Shaping a helical minibinder against cytochrome c552

The target is cytochrome c552 from Aquificota, a member of a family of small electron-carrying proteins. The site considered here centres on a largely helical stretch of glycines and polar residues, flanked by a loop bearing threonine and valine and by a more hydrophobic helical patch.

Target sequence: MKKLLLAGLAVAGLTFAADGKAIFQQKGCGSCHQANVDTVGPSLKKIAQAYAGKEDQLIKFLKGEAPAIVDPAKEAIMKPQLTMLKGLSDAELKALADFILSHK

The starting binder is an 80-residue miniprotein that meets this site with two helices.

Starting sequence: SREEELEALLQEMAEQREELRGMRRNLRLFQRALRKMIKKGADEKSIREMREVLRLMKENIRELKREMRRTARAYLRLLQ

A model of the two together, with the target as the first chain:
């Protein structure tokens, strides 16, 4: 019915595989996670080292389906952020996980 | 090339603006979480921990704003 409006939306949508860095930025993960230093949460380097070879487990954690490996005492602090991730597709979650894991 | 460097700085500035918006939204989310904790009578230790989280998030936002200023200055210097 409103094909002209849908066509306008589709112009941007055909271009990209999910972009993990962009998702990290859009979701504000840097407010709690820095690349090389611990702040609110563990550094991305620490996360990447702990989850090396365990991307599926990291993705399950991001979905709220598995406990944290890194600093479980701070898992509750991340709860509001994990709620924001629930709208992400599996492809978007994988892209985010890949970006995190690239910080080894 | 100078044009490639200018384009890269413009891209970085755009990414930094998007990141700042995301970090501010995340700060508001955590501020709402603290308000709920206080309303529900959470213990004093948990409230102090969340206040420290908010302080650190604000500090990280301030650091990003400093980085954005440095990126903008680099762009302007190269533009000349």
């Amino acid at each position: 019915m409103k094909k002209l409006l849908l066509a306008g939306l589709a112009v941007a949508g055909l271009t990209f595989a999910a972009d993990g860095k962009a998702i990290f930025q859009q979701k504000g993960c840097g407010s709690c996670h820095q690349a090389n230093v611990d702040t609110v949460g563990p550094s991305l380097k620490k996360i990447a080292q702990a989850y090396a070879g365990k991307e599926d487990q990291l993705i399950k954690f991001l979905k709220g389906e598995a406990p944290a490996i890194v600093d479980p005492a701070k898992e509750a602090i991340m709860k509001p952020q994990l709620t924001m991730l629930k709208g992400l597709s599996d492809a978007e979650l994988k892209a985010l996980a890949d970006f995190i894991l690239s910080h080894k | 090339s100078r044009e490639e460097e200018l384009e890269a700085l413009l891209q970085e500035m755009a990414e930094q603006r998007e990141e700042l918006r995301g970090m501010r939204r995340n700060l508001r989310l955590f501020q709402r979480a603290l308000r709920k904790m206080i309303k529900k009578g959470a213990d004093e230790k948990s409230i102090r921990e969340m206040r420290e989280v908010l302080r650190l998030m604000k500090e990280n936002i301030r650091e990003l704003k400093r980085e954005m200023r440095r990126t903008a200055r680099a762009y302007l210097r190269l533009l000349q």

All structures and outcomes described here come from computation, and none from measurement. Each design makes one swap in the incumbent, the best binder so far, and the swap is carried forward only if the design outperforms it.

The first design, F30I on binder helix 1, underperforms the starting binder in silico. Phenylalanine rests against target I77, P80 and Q81, whereas isoleucine only grazes Q81. Binder N26 gains a hydrogen bond to the target K27 backbone, but binder L29 loses target M84 and binder V53 loses target I77. The shorter, branched side chain probably cannot span this patch as the ring does.

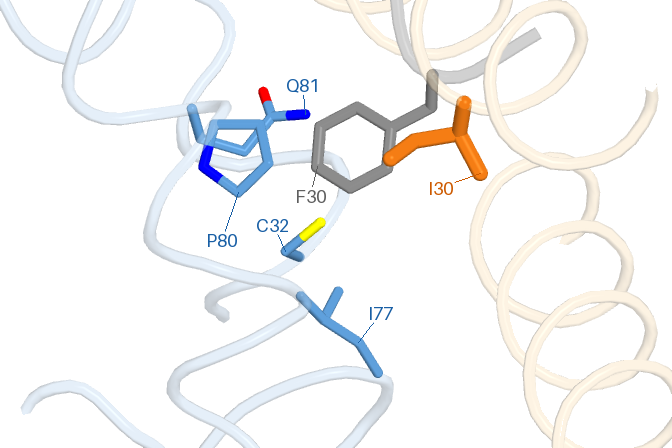
F30I beside target C32, I77, P80 and Q81, with the old side chain in gray, the new one in orange and target residues in blue. Here and below, any dashes link polar atoms that lie close in one sampled model; only those that persist from model to model count as bonds in the text.

On helix 2, N60A also underperforms. Asparagine hydrogen-bonds to target T39 and the backbone of target S31, while alanine merely sits against S31. Binder R25 also comes close to the like-charged target K27. The missing hydrogen bonds are the likeliest cost.

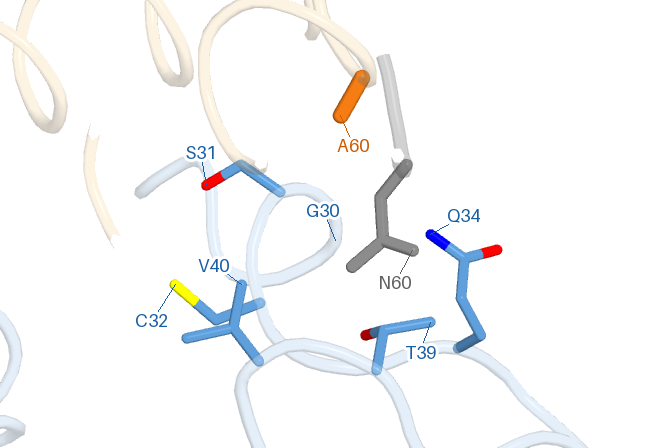
N60A with target S31, Q34, T39 and their neighbours.

The G22Q design underperforms the incumbent by a wide margin. This helix 1 glycine lies in glancing contact with target Q25 through G28, and with glutamine there the binder has no reliably predicted placement. Having no side chain plausibly lets the helix approach the target closely.

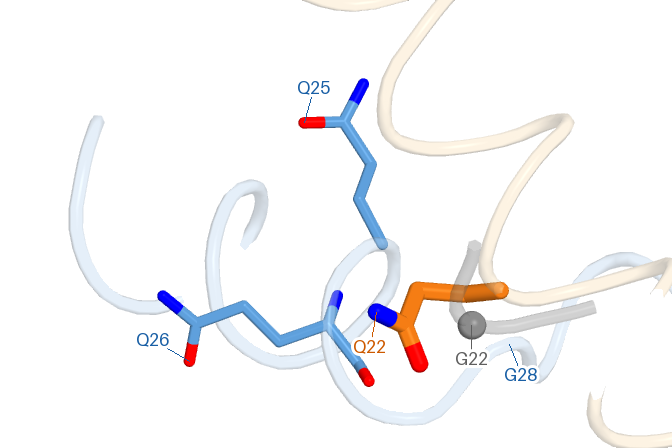
G22Q facing target Q25, Q26 and G28.

With E18D, on helix 1, the design is about level with the incumbent, and the swap is not kept. Both acids only brush target Q25 and Q26, so shortening the side chain while keeping its charge seems to alter little.

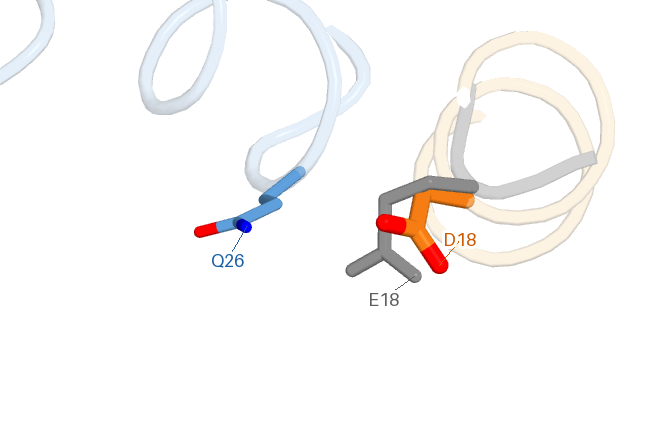
E18D next to target Q26.

L56Q, on helix 2, underperforms in silico. Leucine lies against V40 in the target loop, and glutamine keeps that contact while adding a hydrogen bond to the V40 backbone. The new bond may not repay the cost of taking a polar amide out of water and setting it beside a valine.

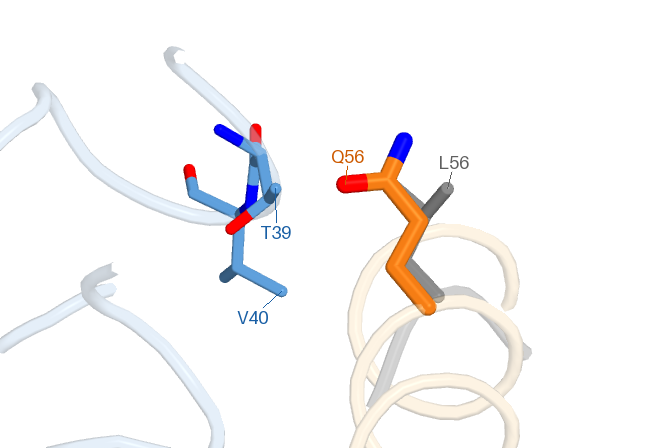
L56Q at target T39 and V40.

The design carrying M57R underperforms severely. Methionine reaches from helix 2 to cover target S31 and C32, but the arginine variant yields no dependable model of the complex. A bulky, charged group is probably hard to accommodate where a flexible, nonpolar one fits.

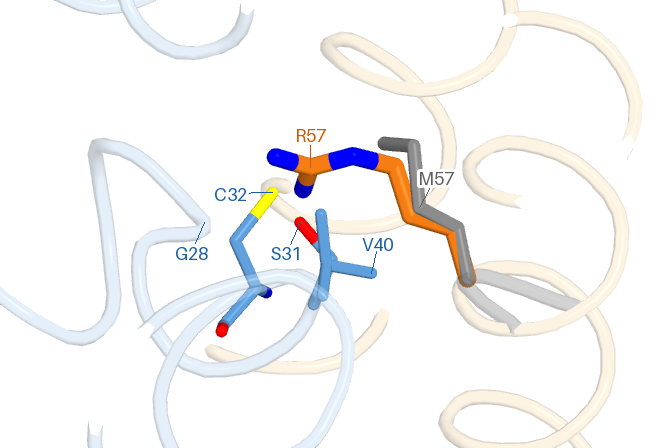
M57R laid onto the earlier design's pose, with target G28, S31, C32 and V40.

E15R likewise underperforms by a large margin. The helix 1 glutamate forms a salt bridge with target K21, and after the swap the binder's position is uncertain. Reversing the charge would be expected to turn that attraction into repulsion.

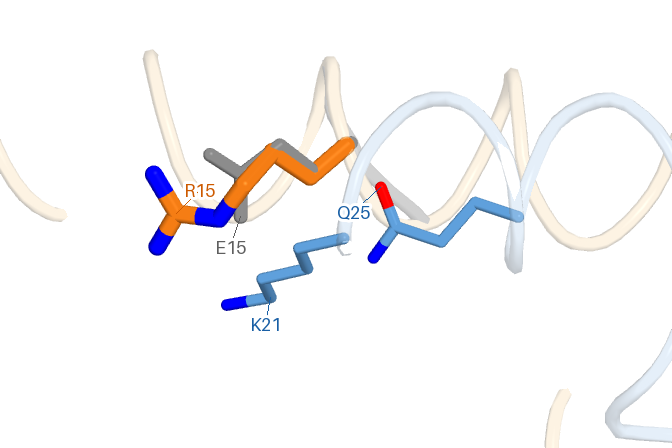
E15R laid onto the earlier design's pose, near target K21 and Q25.

The next swap, N26I on helix 1, greatly underperforms the incumbent. Asparagine hydrogen-bonds to target S31 and the backbone of target G28. An isoleucine side chain can do neither, which may be why no convincing bound arrangement is predicted.

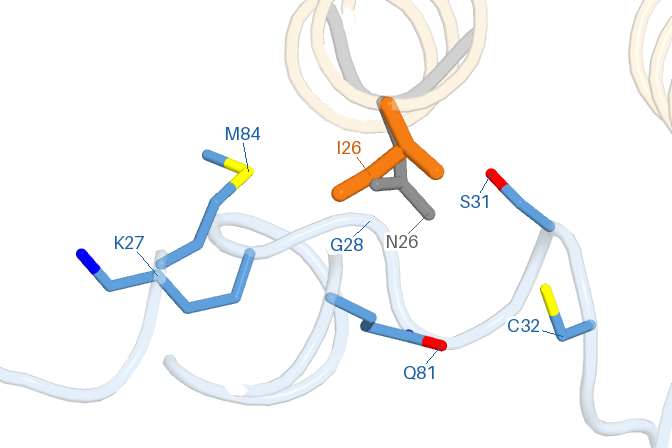
N26I among target K27, G28, S31, C32, Q81 and M84.

R25P underperforms heavily in silico. Arginine donates a hydrogen bond to the target Q26 backbone and leans on target M84, while the proline variant cannot be placed with confidence. Proline removes that reach and also tends to break helices, so lost contacts and distortion of helix 1 could both contribute.

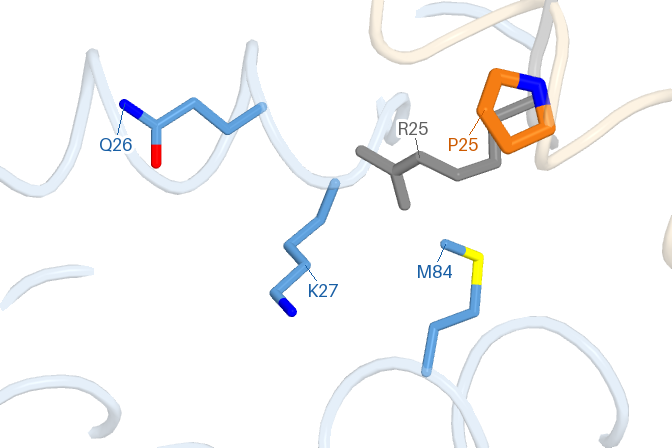
R25P with target Q26, K27 and M84.

With E19R, the design again underperforms by far. The helix 1 glutamate lies against target Q25, and the arginine variant has no trustworthy predicted fit. No salt bridge is lost at this position, so the contacts leave the cause open, although extra bulk or positive charge near the target's lysines could be responsible.

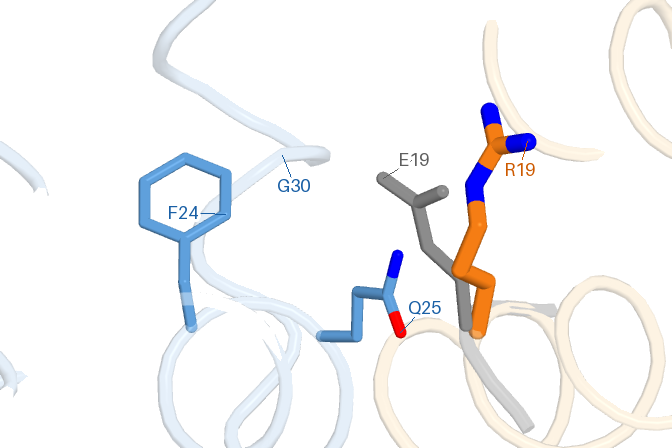
E19R beside target F24, Q25 and G30.

L29Y, on helix 1, outperforms the starting binder in silico and becomes the incumbent. Leucine sits against target P80 and M84, whereas tyrosine only skims P80. Elsewhere, binder N26 gains a hydrogen bond to the target K27 backbone and binder N60 gains contact with target Q34, while binder F30 loses target P80 and binder V53 loses target I77. The larger ring may settle the binder a little differently, but its own contacts do not explain the gain.

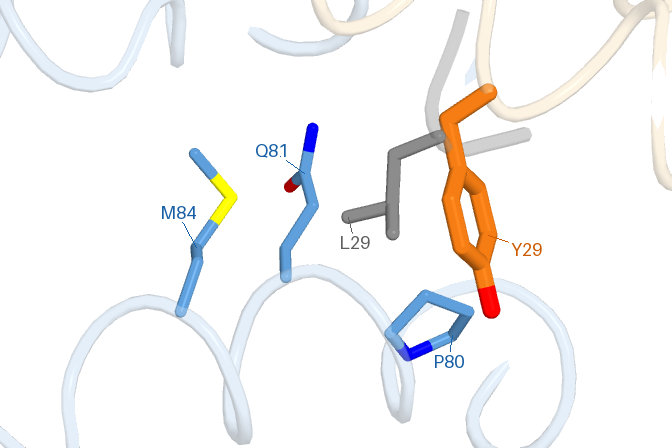
L29Y with target P80, Q81 and M84.

Added to the Y29 binder, F30Y underperforms. Phenylalanine contacts target I77, and tyrosine keeps this, hydrogen-bonds to the I77 backbone and reaches target P80. Binder V53 also regains target I77. The added contacts do not account for the decline, though a partly buried hydroxyl may cost more than its bond returns.

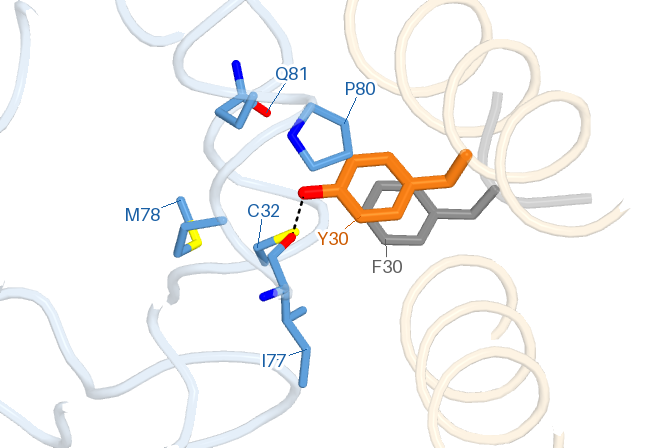
F30Y among target C32, I77, M78, P80 and Q81.

The E18I design outperforms the incumbent and replaces it, so I18 is carried forward with Y29. In this background both glutamate and isoleucine rest against target Q26. Since the partner is unchanged, the benefit may come from laying a nonpolar surface against it in place of a charge, a reading consistent with the earlier neutral exchange of one acid for another.

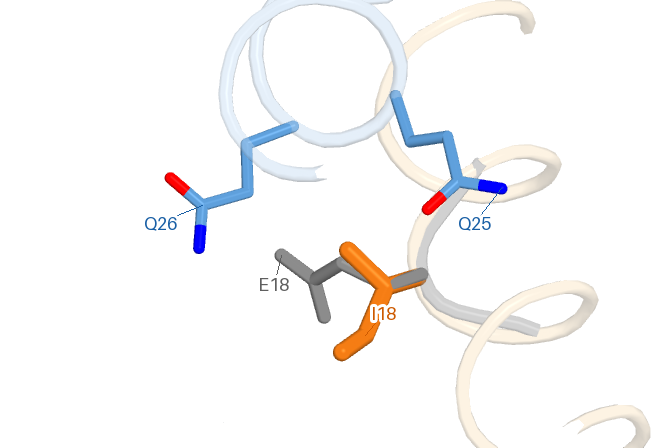
E18I near target Q25 and Q26, with the old binder laid onto the new pose.

E7F, early in helix 1, performs much like the incumbent and is not retained. Glutamate touches target L4, while phenylalanine finds no lasting partner on the target. This peripheral contact appears to matter little.

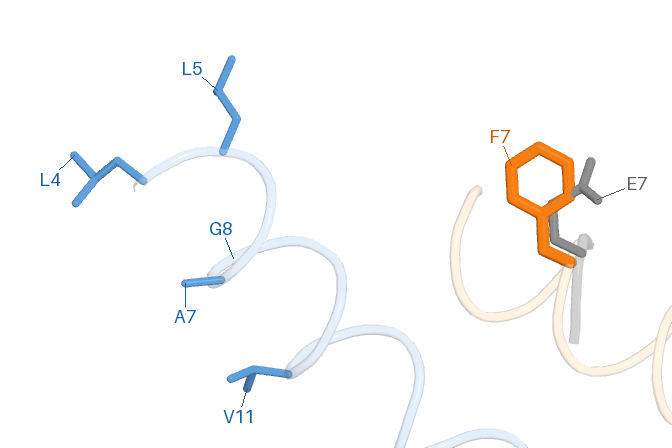
E7F with target L4, L5, A7, G8 and V11.

L56A underperforms sharply in silico. Alanine still contacts target V40, as leucine does, and binder N26 gains contact with target M84, so the list of partners does not explain the drop. A methyl group presumably buries far less of the valine. Taken with L56Q, this suggests that both size and nonpolar character count here.

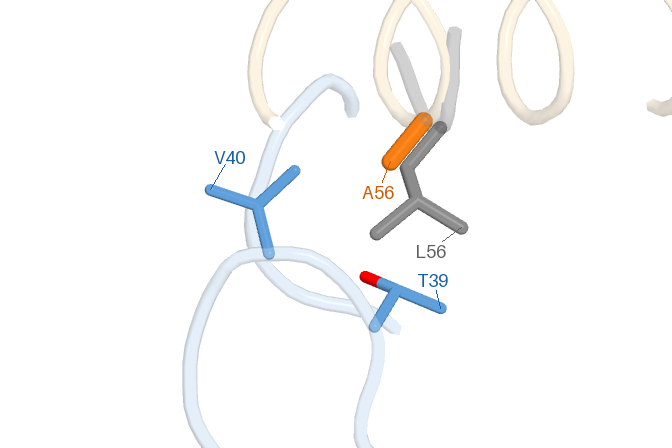
L56A at target T39 and V40.

The N60D design underperforms the incumbent by a wide margin. Asparagine hydrogen-bonds to target T39 and the target S31 backbone and lies against target Q34, while aspartate leaves the predicted complex unresolved. Aspartate is similar in shape but is charged and lacks the amide's donor group. Together with N60A, this points to a need for a neutral side chain that can donate hydrogen bonds.

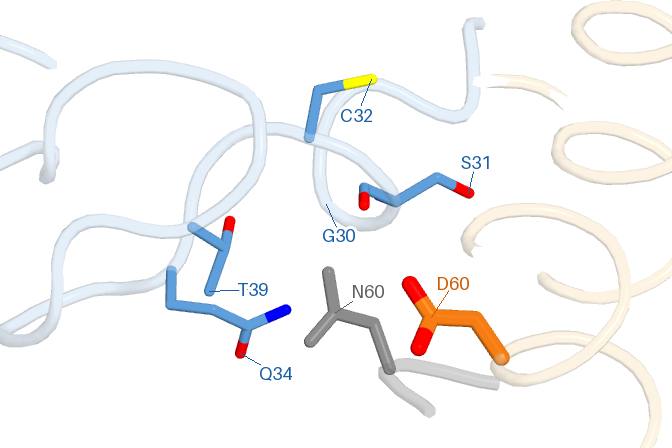
N60D among target G30, S31, C32, Q34 and T39.

The best design overall combines L29Y and E18I. It far outperforms the starting binder in silico, and its interface is predicted with confidence.

Final sequence: SREEELEALLQEMAEQRIELRGMRRNLRYFQRALRKMIKKGADEKSIREMREVLRLMKENIRELKREMRRTARAYLRLLQ

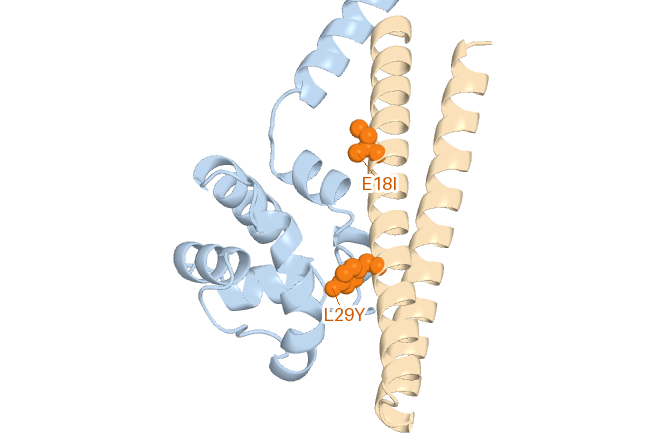
The whole final complex, with the target in pale blue, the binder in pale orange and the side chains changed by E18I and L29Y as orange spheres.

Against this target, the predictions favor a binder that lies close along the stretch from target Q25 to C32 and hydrogen-bonds to its backbone. Binder R25 engages target Q26, binder N26 engages target K27, G28 and S31, and binder N60 links target S31 and T39. Asparagine is preferred over the replacements tried at binder positions 26 and 60, and glycine at 22 appears to leave room for the approach. Glutamate is favored over arginine at binder position 15, opposite target K21, and at 19, against target Q25.

Around this polar centre, the predictions favor substantial nonpolar or aromatic side chains: binder I18 on target Q26, binder L56 on target V40, and binder M57 over target S31 and C32. In the final model, binder Y29 rests on target Q81 and binder F30 on target I77 and Q81, with plain phenylalanine preferred at 30. Binder M23 and V53 also line the interface, though neither is tested. The changes to avoid, by these predictions, are bulk at binder position 22, proline at 25, a nonpolar residue at 26, positive charge at 15, 19 or 57, loss of the amide at 60, and a small or polar residue at 56. An extra modelled hydrogen bond at 30 or 56 is not reason enough to give up a hydrophobic side chain that already fits.